# Fitting a minibinder to a RelE/ParE family toxin

How does a small protein grip a surface where acidic, small polar and hydrophobic side chains lie side by side? Covering the hydrophobic ones is generally favorable, but polar groups that lose their water need new partners. This mostly helical site belongs to a type II toxin-antitoxin system RelE/ParE family toxin from Capnocytophaga.

Target sequence: MHKQIIWAPKAELEYLSTLDFWIEHNKSSTYSQKIITEVEAAEKRIIQFPFSNPVVYQTSQKEIRRVIILYNFSLFYEIFPDRIEIVFFFDNRDNPEKLIF

Starting 75-residue binder: SLLAKLSKSLKKYSRKQAKYIVRLYKILEQGGEEAEEEIEEVEEEVEEEDFTDEERAALREAIREARRELRRRRQ

Predicted structure:
Amino acid sequence: MHKQIIWAPKAELEYLSTLDFWIEHNKSSTYSQKIITEVEAAEKRIIQFPFSNPVVYQTSQKEIRRVIILYNFSLFYEIFPDRIEIVFFFDNRDNPEKLIF
Amino acid sequence: SLLAKLSKSLKKYSRKQAKYIVRLYKILEQGGEEAEEEIEEVEEEVEEEDFTDEERAALREAIREARRELRRRRQ
């Protein structure tokens, strides 16, 4: 049922911006490659076990779950019948007020 | 610098394309004897992936630039 992951445009933009930042900051692609590898691994685990990660935001109509990557980043996702949507990619050290579900 | 040669921003690529761009950066940064073979592996993977024609063309351009940069470093 949940065969694919779709990234919200805001999440994809934040992810790519994060890769850019670490390449420029470190003058090396090594950490950004590690982020890519760990995000891909997390996506596979989310597809296999979509309900295994903690719910961090819930209303009667919406349930958002979170997986932590490399201690410093979070993927926030929502489960639908036909897909899983990554709704945020977030640096855990950034302002949490930016998380608007 | 490498970033200036291959693009100033990953944001112009899709998420799937960006993984190959970053892999090309890493190959060039390492510069080992296997770099040409590693670029060939990237090229083969890009041709097998489900990209649009436009996405694939942008990656082919990046691969060509990576080969050009590799040759410059070896002179």
């Amino acid at each position: 049922m949940h065969k694919q992951i779709i990234w919200a445009p805001k999440a994809e933009l934040e992810y790519l911006s994060t890769l850019d930042f670490w390449i420029e900051h470190n003058k090396s692609s090594t950490y950004s490659q590690k982020i890519i590898t760990e995000v891909e691994a997390a996506e596979k685990r989310i597809i296999q076990f979509p309900f295994s990660n903690p719910v961090v935001y819930q209303t009667s109509q919406k349930e958002i779950r979170r997986v932590i990557i490399l201690y410093n980043f979070s993927l926030f996702y929502e489960i639908f019948p036909d897909r899983i949507e990554i709704v945020f990619f977030f640096d855990n050290r950034d302002n949490p007020e930016k998380l608007i579900f | 610098s490498l970033l200036a040669k291959l693009s100033k921003s990953l944001k112009k690529y899709s998420r799937k394309q960006a993984k190959y761009i970053v892999r090309l950066y890493k190959i060039l940064e390492q510069g080992g004897e296997e770099a040409e073979e590693e670029i060939e592996e990237v090229e083969e993977e890009v041709e097998e992936e489900d990209f649009t024609d436009e996405e694939r063309a942008a990656l082919r351009e990046a691969i060509r630039e990576a080969r050009r940069e590799l040759r410059r470093r070896r002179q």

All structures and outcomes here are computed, and none has been tested by experiment. Mutations are always in the binder, and each mutant is compared with the parent sequence, the best design so far.

## The second helix and the loop before it

What does E29G do? Binder Glu29, in the second helix, rests against target Ser28 and Ser29, hydrogen bonding to the latter's side chain and backbone.

Result: Predicted affinity decreases. Glycine makes no lasting contact, and binder Lys19 loses touch with target Ile36. The missing hydrogen bonds are a likely cause, and glycine may also loosen the helix.

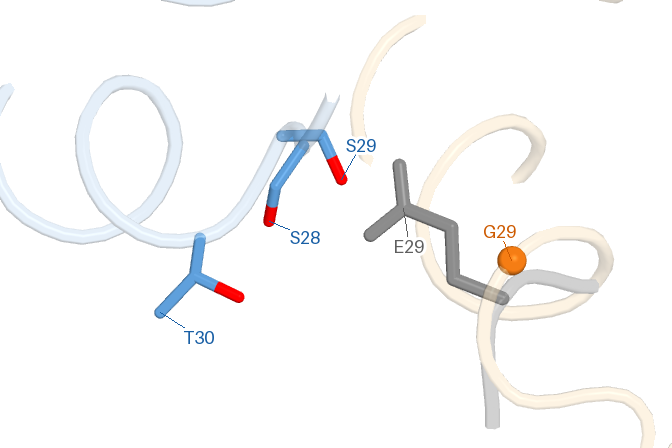
E29G beside target Ser28, Ser29 and Thr30, with the old side chain gray, the new residue orange and the target blue. Each close-up shows one of several predicted models, with close polar atoms joined by dashes; some don't hold up in repeat predictions, and the text doesn't count them.

What about S9V+K11H in the loop? Binder Ser9 hydrogen bonds to target Asp20, while Lys11 lies against target Leu13, Leu16 and Ser17.

Result: The calculation strongly disfavors the pair. Valine holds no contact, histidine only grazes target Leu16 and Asp20, and binder Leu3 and Lys26 lose contacts too. The disturbance seems to spread beyond the loop.

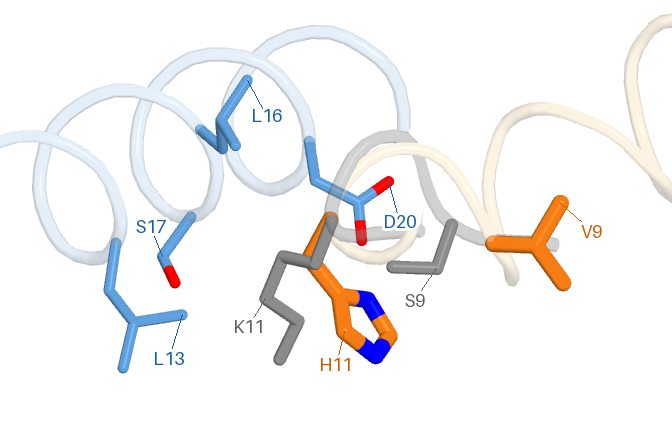
S9V+K11H near target Leu13, Leu16, Ser17 and Asp20.

How does R15N+K26Q fare? In the second helix, binder Arg15 contacts target Trp7, Glu12 and Tyr15, with a backbone hydrogen bond to Glu12 and a salt bridge to Glu43. Binder Lys26 hydrogen bonds to target Ser29 and Thr30 and touches Gln33.

Result: Predicted affinity decreases sharply, and the binder cannot be placed reliably. Losing arginine's reach and charge may be responsible, but the two mutations cannot be separated here.

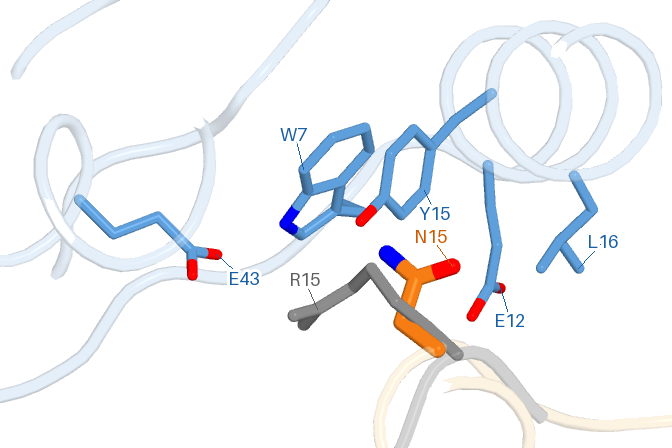
R15N among target Trp7, Glu12, Tyr15 and Glu43.

And R15F alone, which puts a ring where arginine meets target Trp7 and Tyr15?

Result: This is expected to hurt greatly, and no dependable binding arrangement emerges. Phenylalanine cannot form the salt bridge, suggesting that hydrophobic bulk is not enough here.

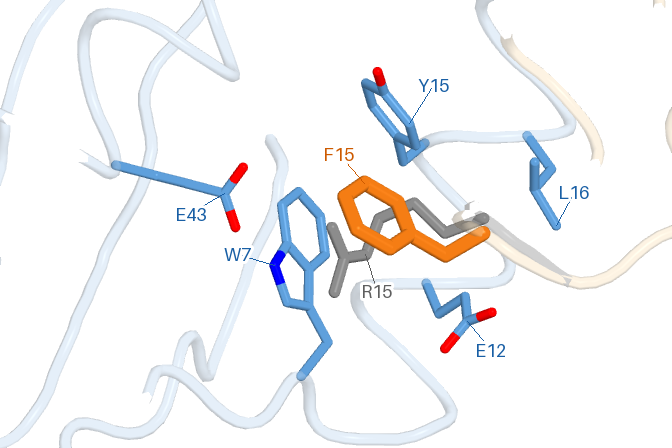
R15F overlaid on the parent's pose, near target Trp7, Glu12, Tyr15 and Glu43.

What follows from Y25M+Q30E, farther along the helix? Binder Tyr25 leans on target Ile23 and Ser29, while binder Gln30 has no regular partner on the target.

Result: Predicted affinity increases, and both mutations enter the parent sequence. Methionine keeps tyrosine's contacts, Glu30 stays off the target, and binder Glu29 gains a hydrogen bond to target Ser28. Flexible methionine may let this end settle better, though either mutation could contribute.

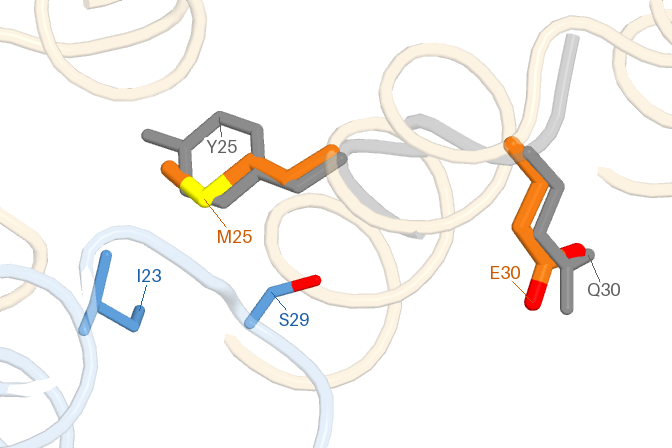
Y25M+Q30E with target Ile23 and Ser29.

What happens with R15G+E29Q? Binder Arg15 occupies the target's aromatic and acidic patch, and binder Glu29 hydrogen bonds to target Ser28 and Ser29.

Result: The mutant is heavily disfavored by the calculation, and its placement is uncertain. Stripping away the arginine side chain probably matters, while glutamine's share is unknown.

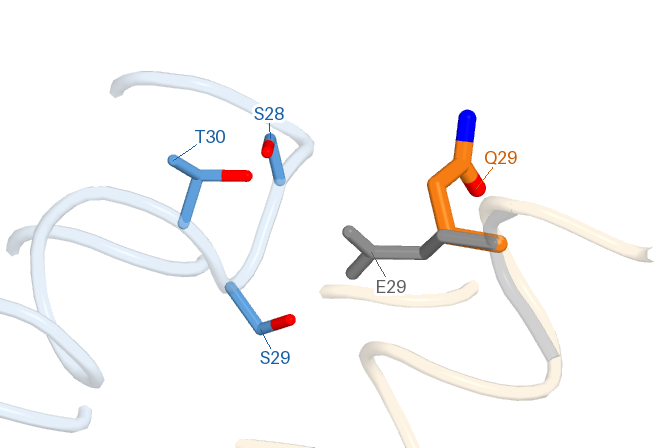
E29Q overlaid on the parent's pose, beside target Ser28, Ser29 and Thr30.

What is the effect of Y20R+K26L, both in the second helix? Binder Tyr20 makes no sustained target contact. Lys26 now touches target Gln33 and makes a backbone hydrogen bond to target Ser29.

Result: The calculation favors this pair, and it is carried forward. Arg20 also stays off the target, while leucine nestles against target Ser29, Thr30 and Gln33. Packing against the carbon atoms of these polar residues may outweigh the lost hydrogen bond, although Arg20 could also help by adding positive charge opposite an acidic site.

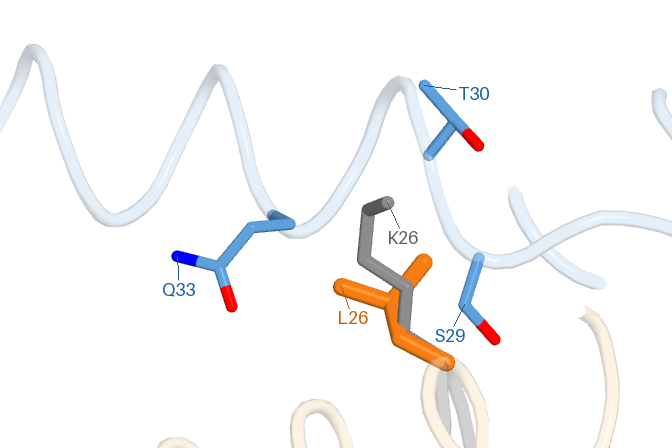
K26L against target Ser29, Thr30 and Gln33.

How about K11M+V22L? Binder Lys11 covers target Leu13, Leu16 and Ser17, and binder Val22, midway along the helix, meets target Gln33 and Ile36.

Result: There is a large decrease in predicted affinity. Methionine keeps lysine's partners, and leucine reaches target Leu19, Ile23, Ser29, Ser32 and Ile36, but binder Leu26 loses target Ser29. The larger residue at position 22 may crowd the helix, though neither mutation is tested alone. Touching more residues need not mean fitting better.

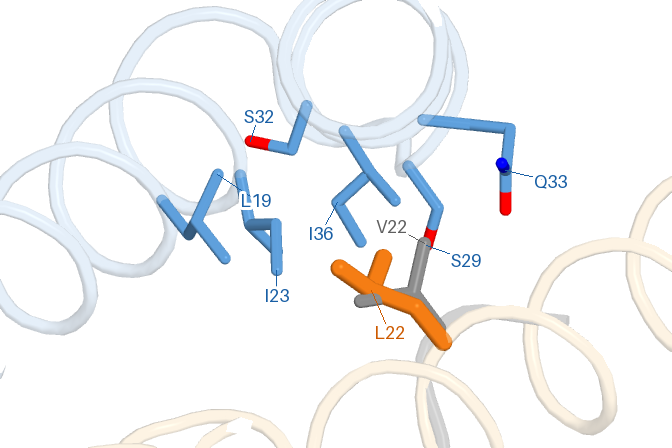
V22L among target Leu19, Ile23, Ser29, Ser32, Gln33 and Ile36.

## Around target Asp20 and its flanking patches

What does L10Y+K11H do in the loop? Binder Leu10 sits against target Leu19 and Asp20, its backbone hydrogen bonding to Asp20. Binder Lys11 lies across target Leu13, Leu16 and Ser17.

Result: The pair is expected to hurt badly, leaving no trustworthy model of the complex. The rings may fit poorly where leucine and lysine lie.

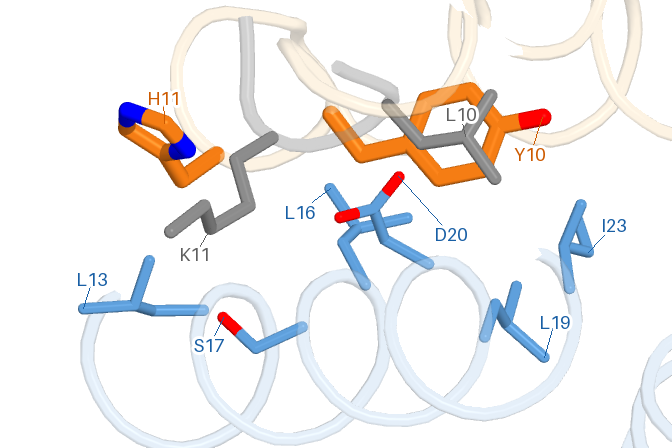
L10Y+K11H near target Leu13, Leu16, Leu19 and Asp20.

What about L10I+E29F? It moves the branch point of the side chain on target Leu19 and Asp20, and replaces the glutamate bonded to target Ser29.

Result: Predicted affinity falls steeply, and the binder's position is unresolved. Phenylalanine cannot supply glutamate's hydrogen bonds, so the loss need not come from isoleucine.

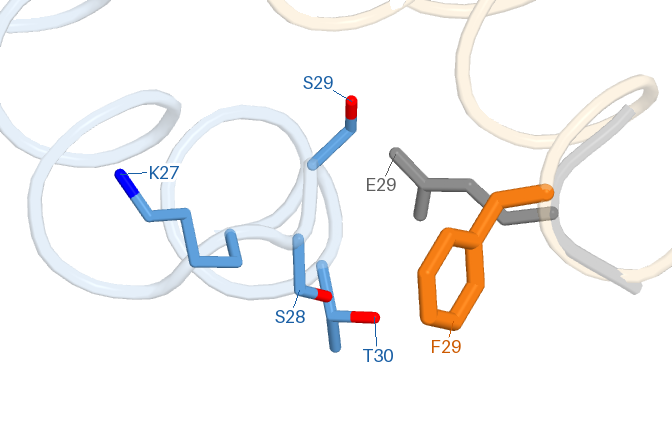
E29F overlaid on the parent's pose, beside target Lys27, Ser28, Ser29 and Thr30.

How does S9P fare, given the hydrogen bond from binder Ser9 to target Asp20?

Result: It is expected to help and joins the parent sequence. Proline only brushes Asp20, and binder Lys19 loses target Ile36, so these contacts do not explain the gain. Proline may hold the loop in a suitable shape, as the valine tried earlier might not.

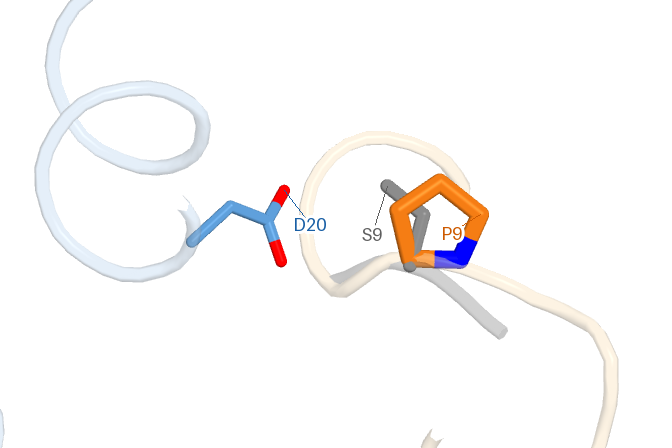
S9P beside target Asp20.

What happens with L10F alone, enlarging the residue that rests on target Leu19 and Asp20?

Result: It is strongly disfavored by the calculation, which finds no convincing placement. Both side chains are hydrophobic, so size and shape probably matter here.

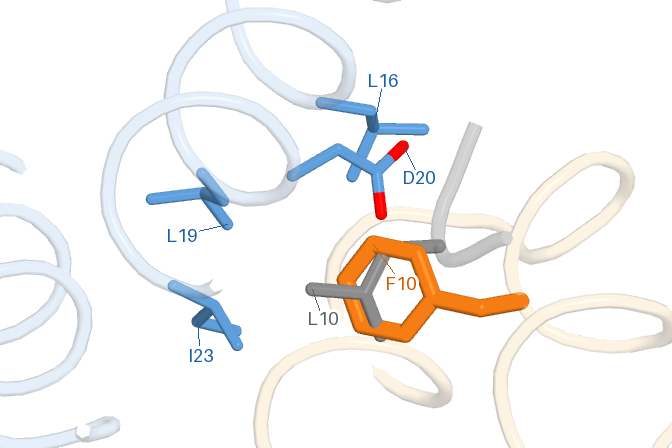
L10F overlaid on the parent's pose, near target Leu16, Leu19, Asp20 and Ile23.

And S14Q? Binder Ser14, in the loop, only skims target Glu12 and Leu16.

Result: Predicted affinity decreases greatly, with no reliable bound structure. Serine's faint contacts do not account for this. It may cap the start of the second helix, or glutamine may lack room.

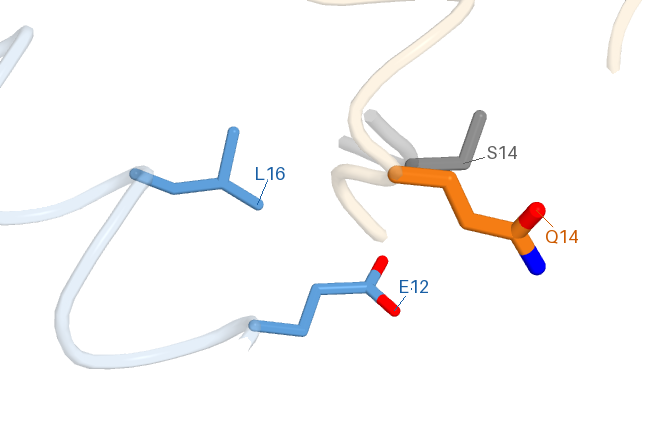
S14Q overlaid on the parent's pose, beside target Glu12 and Leu16.

What comes of K11T+I63V? Binder Lys11 now touches target Leu13 and Leu16, with a backbone hydrogen bond to Asp20. Binder Ile63, in the fourth helix, is outside the interface.

Result: Predicted affinity is essentially unchanged, and the parent sequence stays. Threonine preserves those contacts and also touches target Ser17, suggesting that lysine's charge is dispensable.

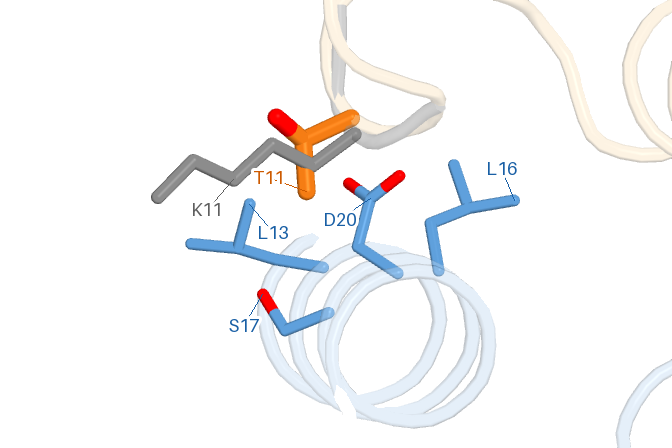
K11T near target Leu13, Leu16, Ser17 and Asp20.

What does L10N+R15A do? Binder Leu10 contacts target Leu19 and Asp20, while binder Arg15 lies against target Trp7 and Tyr15 and now forms salt bridges with Glu12 and Glu43.

Result: This is expected to hurt severely. The binder adopts a different pose, with asparagine off the target and alanine against target Lys27 and Ser28. The shorter or more polar replacements apparently cannot hold the original arrangement.

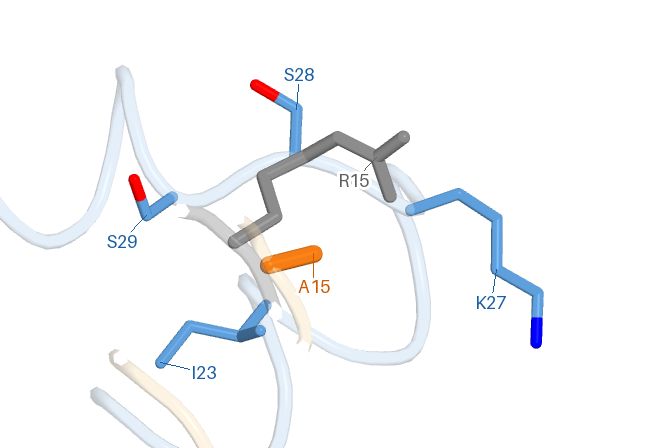
R15A with the parent overlaid on the mutant's pose, near target Ile23, Lys27, Ser28 and Ser29.

How about K11P+R15A? It alters the same arginine, along with the lysine that touches target Leu13 and Leu16 and bonds through its backbone to Asp20.

Result: The calculation disfavors it by a wide margin and leaves the pose in doubt. Proline has no backbone NH to donate and alanine cannot form salt bridges, so both may contribute.

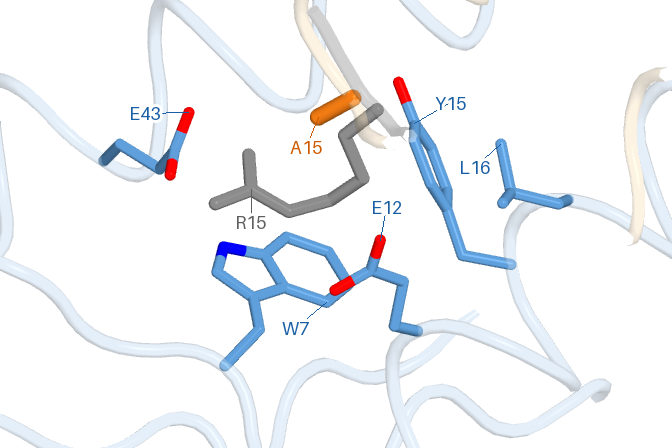
R15A overlaid on the parent's pose, near target Trp7, Glu12, Tyr15 and Glu43.

## The whole interface

The best design carries S9P+Y20R+Y25M+K26L+Q30E. Its predicted affinity is far above that of the start, and its interface is modelled with confidence.

Final sequence: SLLAKLSKPLKKYSRKQAKRIVRLMLILEEGGEEAEEEIEEVEEEVEEEDFTDEERAALREAIREARRELRRRRQ

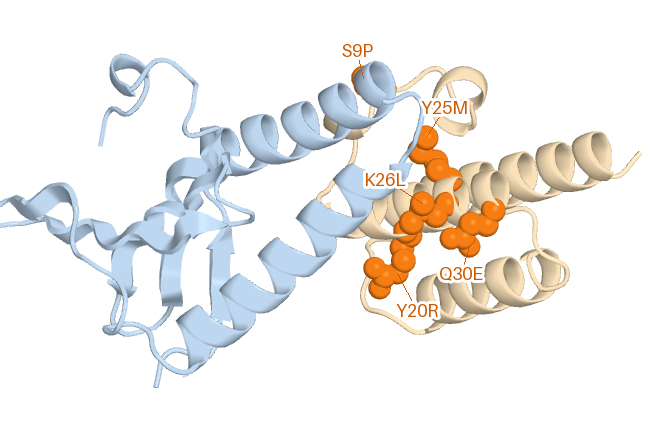
The final complex, with the target pale blue, the binder pale orange and side chains that differ from the start as orange spheres.

What does this target want from a binder? The predictions favor arginine at binder position 15, combining packing on target Trp7 and Tyr15 with charge for Glu12 and Glu43. In the loop, they favor proline at 9, serine at 14 and leucine at 10, against target Leu19. Position 11 appears to accept lysine or threonine, and the backbone at 10 and 11 bonds to target Asp20.

Along the helix, the favored design sets valine at 22 against target Ile36, methionine at 25 against target Ile23 and leucine at 26 against target Gln33, though these choices rest on paired mutations. Binder Glu29 supplies hydrogen bonds to target Ser29, and binder Lys19, never varied, pairs with target Glu40.

The clearest things to avoid, by these predictions, are phenylalanine at 10 or 15, glutamine at 14 and glycine at 29. Paired mutations also caution against any other replacement tried at 10 or 15, and against extra bulk at 22.